Design review: a two-helix minibinder against a GP-PDE domain-containing protein from Spirochaetaceae

Target sequence: MELFAHRGASAYAPENTLPAFRKALELGARGIELDVQLTSDGVPVVFHDFFLDKKTNSSGLVRKLSWKEISALDAGSWFSNEYKGTRIPTLEEVLEIVPRDVCLNIEIKALSLFKEPIARKVCDIMAADAERDYMISSFNHQSLKEVQELDNNVRIGILTSSHMLNVVDYVESSGLKPYSLNPEASYLTNEYVADAHRKGWKVLSYVVNSPEMAEIVAQTGIDGIFSDYPDLEIPASV
Starting binder sequence: HRRRRRRLSAAERRFLERLYPILMPAYMRVDDGDHRGRRRRRRRNQRGRDDARRLSDFLQQILVIIDYLLDQ

In silico complex, binder last:
């Protein structure tokens, strides 16, 4: 069972920042998950919420600020004073510090209300980074369709937050050819995992932050988890 | 087919402007993370953390829609 550091080592450092990614690597992470959205001038930045208010010294929507404005913000003080002055990174800045053999799971944050070129921007950046181990995931399955149209060799992960009654039929009728299904851990079942595996799809579940939950999900035979704790004790494979 | 963009009435704008300062503090209060570097509430179980994420996502989506409508 693989582990992806959810927004980096987000239990130990401010999420989606270079300190959190460095900490994940120090703790031996072989996978890192992060969230990407666009600034007003089309720069892919690493940040989870659409609003700046909770996790920066600013307010309002990320999409309404330029990269110059975003780059000046403090994204660390909300976590603790020792991280004061930590910045929101660009996707390209993360690529500079994460080794190419550490799997990047890049979540596209997109609302269909806005027609943003985020899938193209991410795909262009990743295509320029030769030999990089990565995949692209999203709750916006239209964004995944766009990624697949741009490059049908890119591994995609289908994120869901509902208990899907017939996920195989949904995926097959959608025209998506996923690498993985990424269900919320609270809706995971043995049948779901078995159905995905019969189609050759991996199952990567979010978010698993306790050894007890790691044991429960491991019994389903899933392929990986997302955790805020890169050092989370994972049951030995039997 | 109505092609004309409808602007908010004064009453509609006032209503949305009143919702924003109610919903934004509610969003700010949702603790949807598990952090060790800050003073934080006692660690929640898996279900409590899942519910917090859902509430945060819901509040954000409403706030985004309000912001979009007020910009029209």

The target belongs to the GP-PDE family, whose members typically cleave glycerophosphodiesters. The chain above may be one domain of the full protein. The binder is a 72-residue minibinder with two helices joined by an arginine-rich loop. All structures and binding outcomes here are computed, and only experiments could confirm them.

The site is mostly target loops. At its centre is the stretch D49, F50, F51, D53 and K54, which mixes exposed aromatics with charge. Beside it lies a greasy patch, L61, L111, L113 and F114, with K64 at its edge. Further out are W78 and F79, the acidic E184, and the polar loop V207 to S210.

In the starting model, the binder's first helix places M24, Y27 and M28 over target F51, D53 and K54. Its second helix runs Q60, L63, V64, D67, Y68 and D71 along the central stretch and the greasy patch, while Q46, D50, R53 and R54 face E184, S186 and V207. In the connecting loop, H35 and R38 lie against F79. This starting binder is the first template; each design below is compared with the template current at that point.

1. The replacements are M24V on the first helix and R36K with G37L in the loop. If they are applied to the binder, binding is predicted to go down. M24 covers target F51 and D53, whereas V24 only grazes D53. K36 keeps the slight touch on F79 that R36 had, and L37 loses the one G37 had. The shorter valine probably gives up useful nonpolar contact, though the three changes are not separated. The template stays.

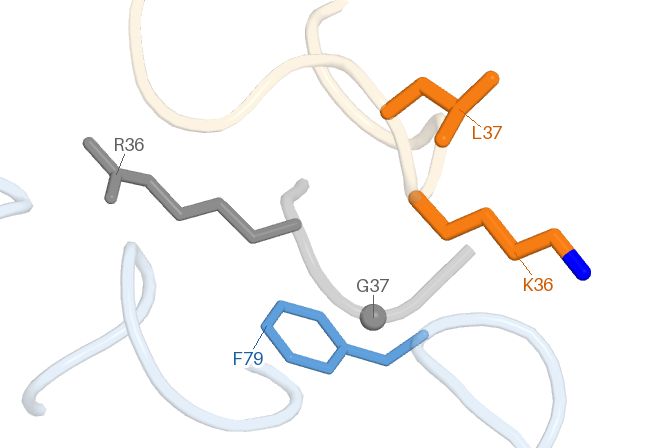
Binder replacements R36K and G37L near target F79, with the old side chains gray, the new ones orange and the target's residues blue. Dashes in these pictures mark polar contacts in a single prediction; the discussion ignores those that don't recur across predictions.

2. This design combines M28K on the first helix, R38A in the loop and V64F on the second helix. Here is the call: predicted binding is about flat. K28 keeps D53 but leaves K54, and A38 drops R38's contact with F79. F64 gives up F50 and F51, keeps L111 and F114, and adds L113. Phenylalanine is still nonpolar, which likely suits this greasy patch. The template is unchanged.

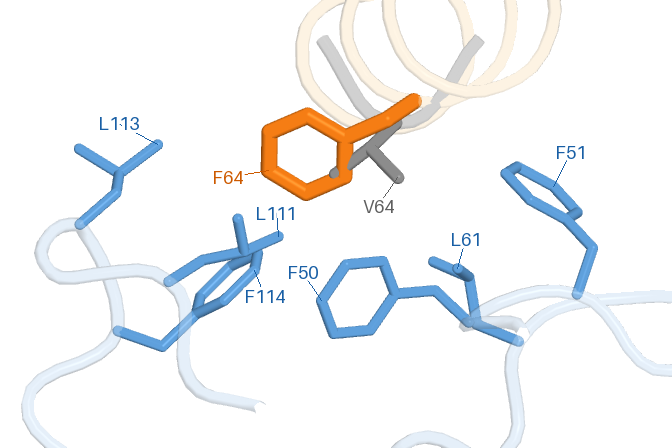
Binder replacement V64F beside target F50, F51, L111, L113 and F114.

3. Here R36M and R38I change the loop, and L63W changes the second helix. With the template as the baseline, the trio is predicted to lower affinity for the target by a wide margin. In the template, R38 lies on F79 and L63 on F51. The model cannot place the altered binder reliably, so no new contacts can be read. Tryptophan's bulk at 63 may be hard to fit against F51, but the loop changes could contribute equally. The template stays.

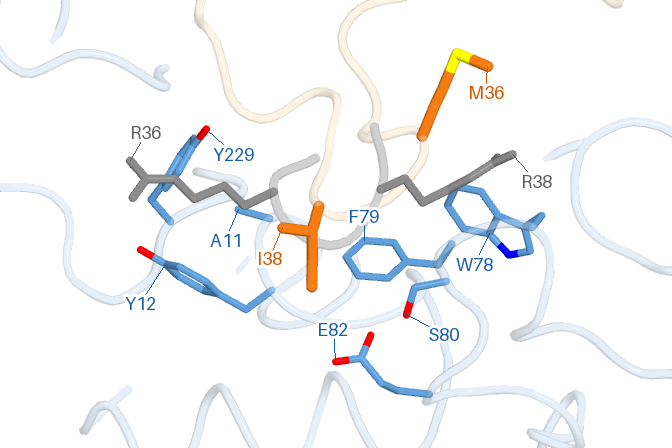
Binder replacements R36M and R38I in the loop, near target W78 and F79.

4. The second helix takes three replacements, R49Q, L63K and D67E. Per the model, binding moves downward relative to the template. Q49 grazes N209 just as R49 did, and K63 still lies on F51. The clearer change is at 67, where D67 pairs with target K64 and rests on L61, while E67 turns to F51 and loses both. Losing that opposite-charge pair is a plausible cost, although L63K also puts a charge against an aromatic. The template is kept.

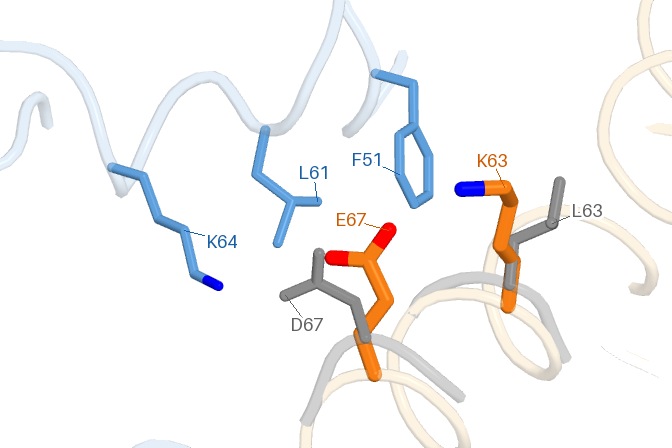
Binder replacements L63K and D67E near target F51, L61 and K64.

5. Q46M and D50Y sit on the second helix, facing the target's E184 and V207 region. If both are applied to the binder, binding is expected to go down. Q46 hydrogen-bonds to the backbone of V207 and rests on M213; M46 merely grazes V207. D50 sits close to E184, an unfavorable like charge, and Y50 removes that charge while still covering E184. Even so, R53 loses its salt bridge with E184. Methionine's inability to replace the glutamine's hydrogen bond may matter here. The template stays.

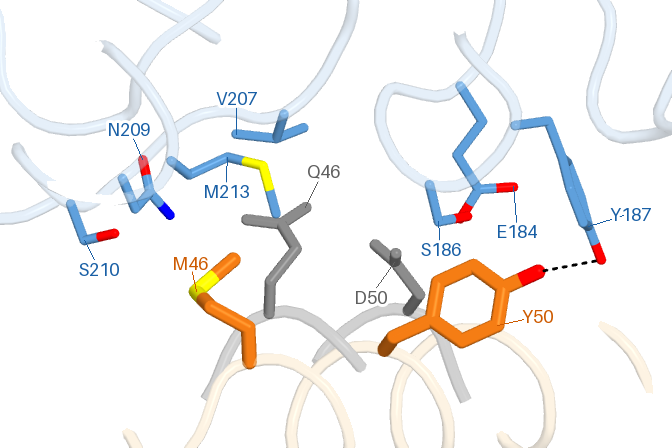
Binder replacements Q46M and D50Y near target E184, S186, V207 and M213.

6. The set is M28D on the first helix, G37W in the loop and D57N on the second helix. Here is the call: predicted binding is down. M28 rests on D53 and K54, while D28 only grazes them. W37 finds no lasting partner, and N57 touches H48 as lightly as D57 did. An aspartate facing target D53 likely meets repulsion, which its neighbor K54 does not visibly offset. The shares of the three changes remain unknown, and the template is not replaced.

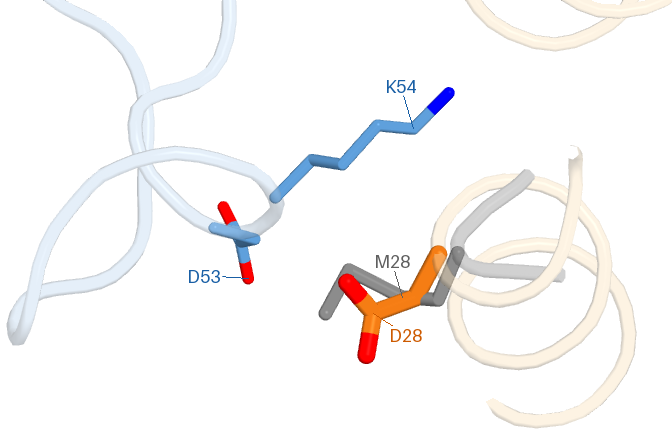
Binder replacement M28D facing target D53 and K54.

7. V30E and R38G both fall in the connecting loop. With the template as the baseline, the pair is predicted to keep affinity for the target about level. Residue 30 holds K54 through its own backbone, and E30 retains that bond. G38 reduces R38's contact with F79 to a light touch. A bond made by the backbone would be expected to tolerate a new side chain, which fits the result. The template carries on unchanged.

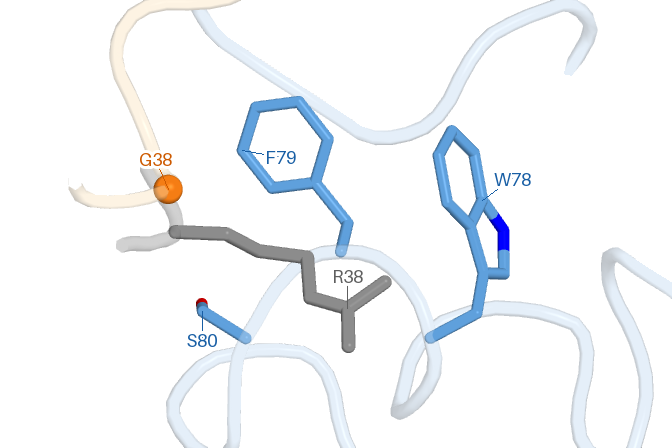
Binder replacement R38G near target W78 and F79.

8. This design brings together A10G on the first helix, D34P in the loop and Q61H on the second helix. Per the model, binding moves upward relative to the template. Residue 10 has no lasting contact before or after. D34 has none either, but P34 settles on S10, A11 and D228 of the target, and H61 reaches L111. Replacing an acidic side chain with a nonpolar one near D228 may help, though the credit cannot be divided. All three replacements are carried forward in the new template.

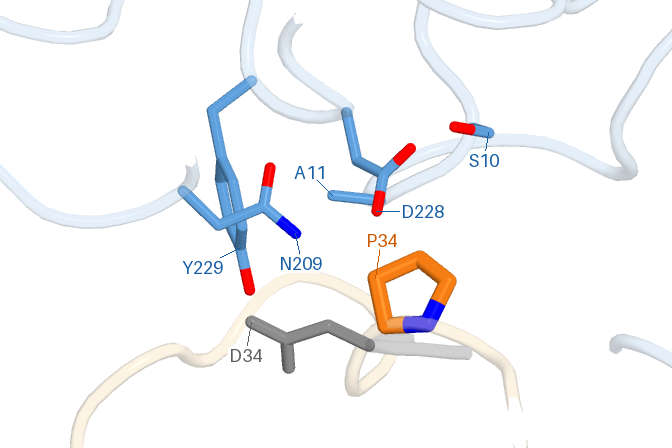
Binder replacement D34P near target S10, A11 and D228.

9. R39P is in the loop and Q60F on the second helix. If the two are applied to the binder, binding is predicted to go down sharply. R39 has no steady partner. Q60 is busy, bonding to D49 and to the backbone of F50. The altered binder has no dependable modelled position, so its contacts are unknown. Phenylalanine cannot make the glutamine's hydrogen bonds, a likely cost, but the new proline may also disturb the loop. The template remains.

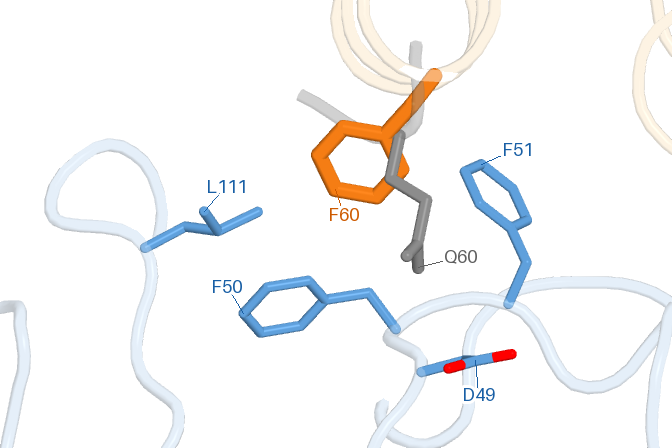
Binder replacement Q60F near target D49, F50 and F51.

10. The replacements are M24L on the first helix, P34S in the loop and V64E on the second helix. Here is the call: predicted binding is far down. In the template, M24 covers F51 and D53, P34 rests on S10, A11 and D228, and V64 sits among F50, F51, L111 and F114. The model offers no reliable placement for the new side chains. A charged glutamate among those nonpolar residues is the most obvious mismatch, yet it is not tested alone. The template stays.

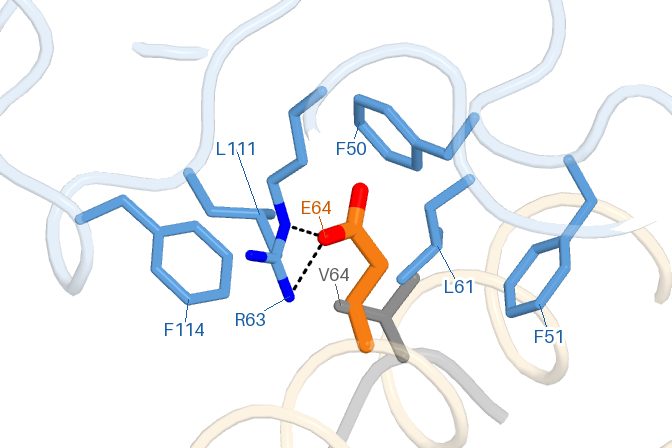
Binder replacement V64E near target F50, F51, L111 and F114.

11. G33N is in the loop and R49L on the second helix. With the template as the baseline, the pair is predicted to raise affinity for the target. G33 has no lasting contact, while N33 lies against W78. L49 still only grazes N209, now with D228 as well. Elsewhere, the binder's R43 gains a hydrogen bond to the backbone of N209 and rests on Y229. The added loop contacts probably help, though neither replacement can be credited alone. Both are carried forward, giving a new template.

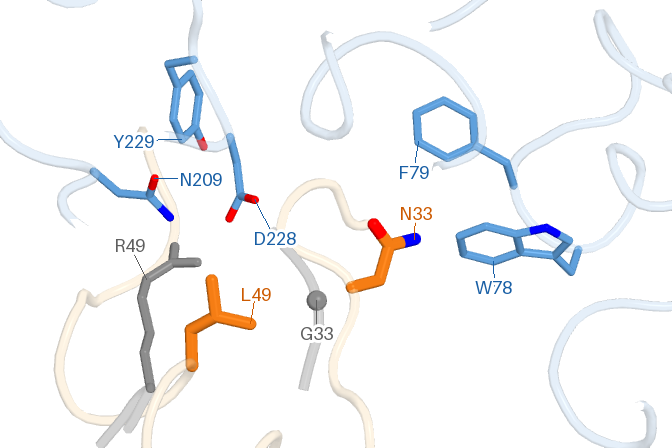
Binder replacements G33N and R49L near target W78, N209 and D228.

12. Loop replacements D32P and P34H are joined by D50T on the second helix. Per the model, binding moves downward relative to the template. D32 forms salt bridges with K54 and K55, while P32 only grazes K54. H34 exchanges contact with A11 and D228 for N209 and Y229, and T50 just touches E184. N33 also comes away from W78. Losing the negative charge opposite two lysines is a likely cost, within a mixed result. The template is retained.

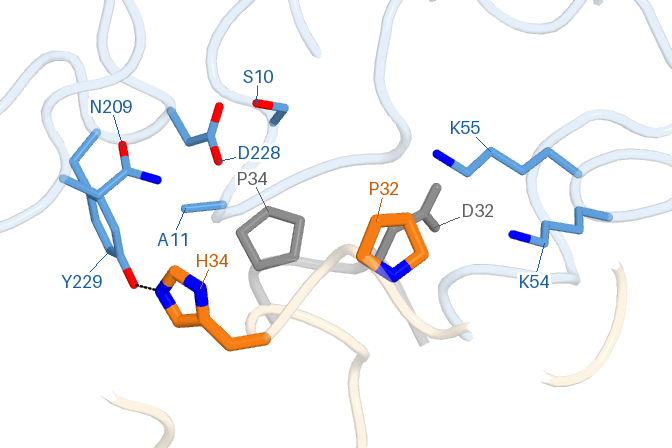
Binder replacements D32P and P34H near target K54, K55, D228 and Y229.

13. Y27H is on the first helix and R43K in the loop. If both are applied to the binder, binding is expected to go down steeply. Y27 bonds to D49, lies on F51 and K54, and holds K54 through its backbone. R43 bonds to the backbone of N209 and covers Y229. No trustworthy pose is available for the altered binder. The smaller histidine ring probably covers less of F51, but R43K is untested alone. The template stays.

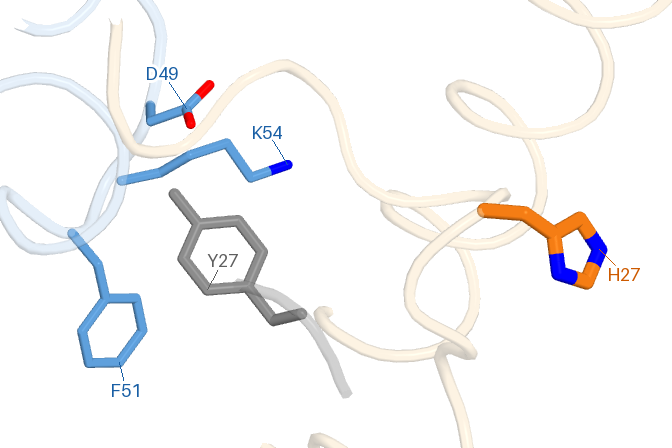
Binder replacement Y27H near target D49, F51 and K54.

14. R2A lies in the binder's leading segment and Q46E on the second helix. Here is the call: predicted binding is about flat. Residue 2 has no lasting contact in either version. Q46 bonds to the backbone of V207 and N209; E46 keeps N209, gives up V207, and gains S210 and M213. Glutamate can still accept hydrogen bonds, which may be why the exchange roughly balances. The template is unchanged.

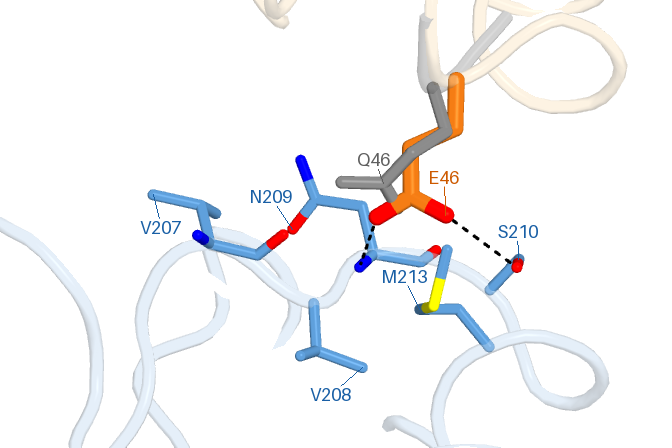
Binder replacement Q46E near target V207, N209, S210 and M213.

15. N33M is in the loop and Q60H on the second helix. With the template as the baseline, the pair is predicted to lower affinity for the target. M33 keeps W78 and adds F79, so contact there grows. H60 still rests on D49 and F50 but loses Q60's hydrogen bonds to D49 and to the backbone of F50 and F51. Those lost polar contacts are the likelier cause, though the two changes come together. The template stays.

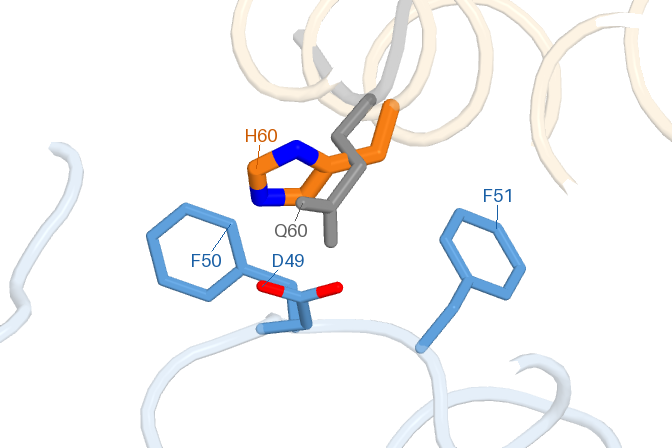
Binder replacement Q60H near target D49, F50 and F51.

16. M28F is on the first helix, with L49R and L63K on the second. Per the model, binding moves far downward relative to the template. M28 rests on D53 and K54, L49 grazes N209 and D228, and L63 lies on F51. The new side chains have no dependable placement, so the contacts cannot explain the drop. A rigid aromatic at 28 may fit less easily than flexible methionine, but any of the three could be responsible. The template is kept.

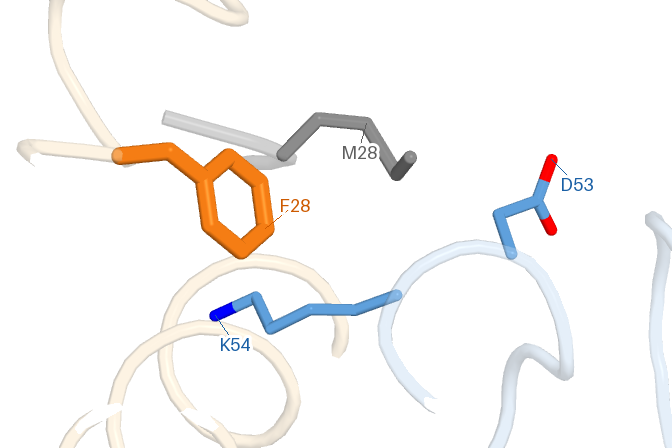
Binder replacement M28F near target D53 and K54.

17. H1S is at the start of the chain, Y27W on the first helix and Q46E on the second. If all three are applied to the binder, binding is predicted to go down. Residue 1 has no lasting contact in either version. W27 still covers F51 and K54 and keeps the backbone bond to K54, but loses Y27's hydrogen bond to D49. E46 bonds to N209 and S210, while P34 leaves A11 and D228. The missing tyrosine hydroxyl is a plausible cause, not an isolated one. The template stands.

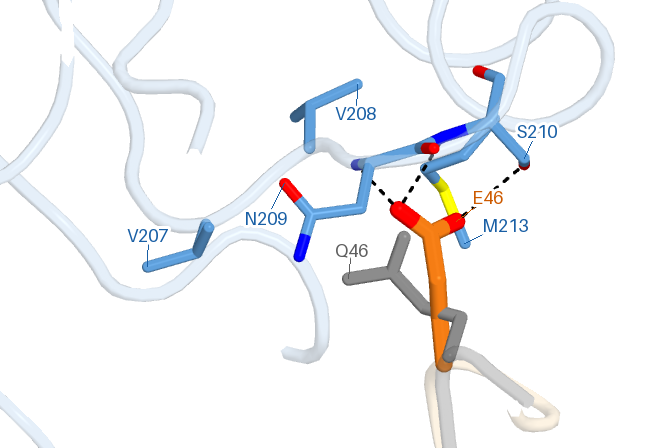
Binder replacement Q46E near target V207, N209, S210 and M213.

The best design overall is therefore the template set by design 11. It carries A10G, G33N, D34P, R49L and Q61H, and is predicted to bind better than the starting binder.

Final binder sequence: HRRRRRRLSGAERRFLERLYPILMPAYMRVDDNPHRGRRRRRRRNQRGLDDARRLSDFLQHILVIIDYLLDQ

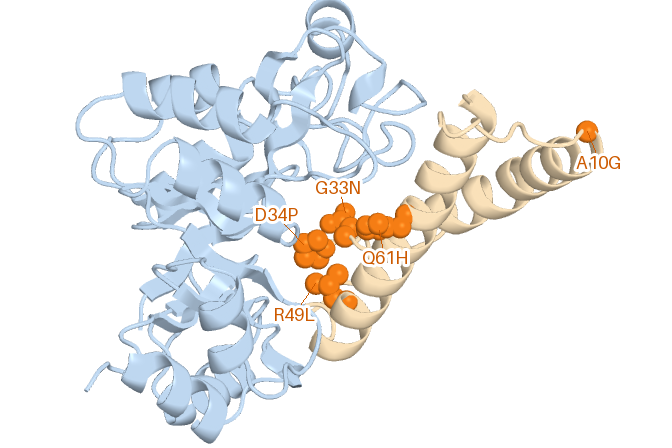
The whole final complex, with the target pale blue, the binder pale orange and the side chains that differ from the start shown as orange spheres.

What this target wants, as far as the predictions go, is a binder that treats its central loop as both greasy and polar. On the first helix, they favor tyrosine at 27, which covers F51 and K54 while bonding to D49; the sets with histidine or tryptophan there fare worse. They also favor methionine at 24 over valine or leucine, though each was tried in company. Position 28 is more forgiving: a set with lysine holds level, while those with aspartate or phenylalanine fall.

On the second helix, glutamine at 60 is favored for its hydrogen bonds around D49 to F51, and leucine at 63 for contact with F51. Position 64 should stay nonpolar: a set with phenylalanine holds level, and one with glutamate falls far. Aspartate at 67 suits K64, and the longer glutamate loses that pairing in the model. At 46, a side chain that can hydrogen-bond to the V207 to S210 loop looks preferable to methionine.

In the loop, the predictions favor aspartate at 32 facing K54 and K55, asparagine at 33 by W78, and proline at 34 near A11 and D228. R38's contact with F79 seems dispensable, since sets with alanine or glycine there hold level. What to avoid is charge buried in the greasy patch, acid facing D53, and the loss of polar partners around D49. Most of these lessons come from combined replacements, so single changes at 27, 60 and 34 would be the most useful to test separately.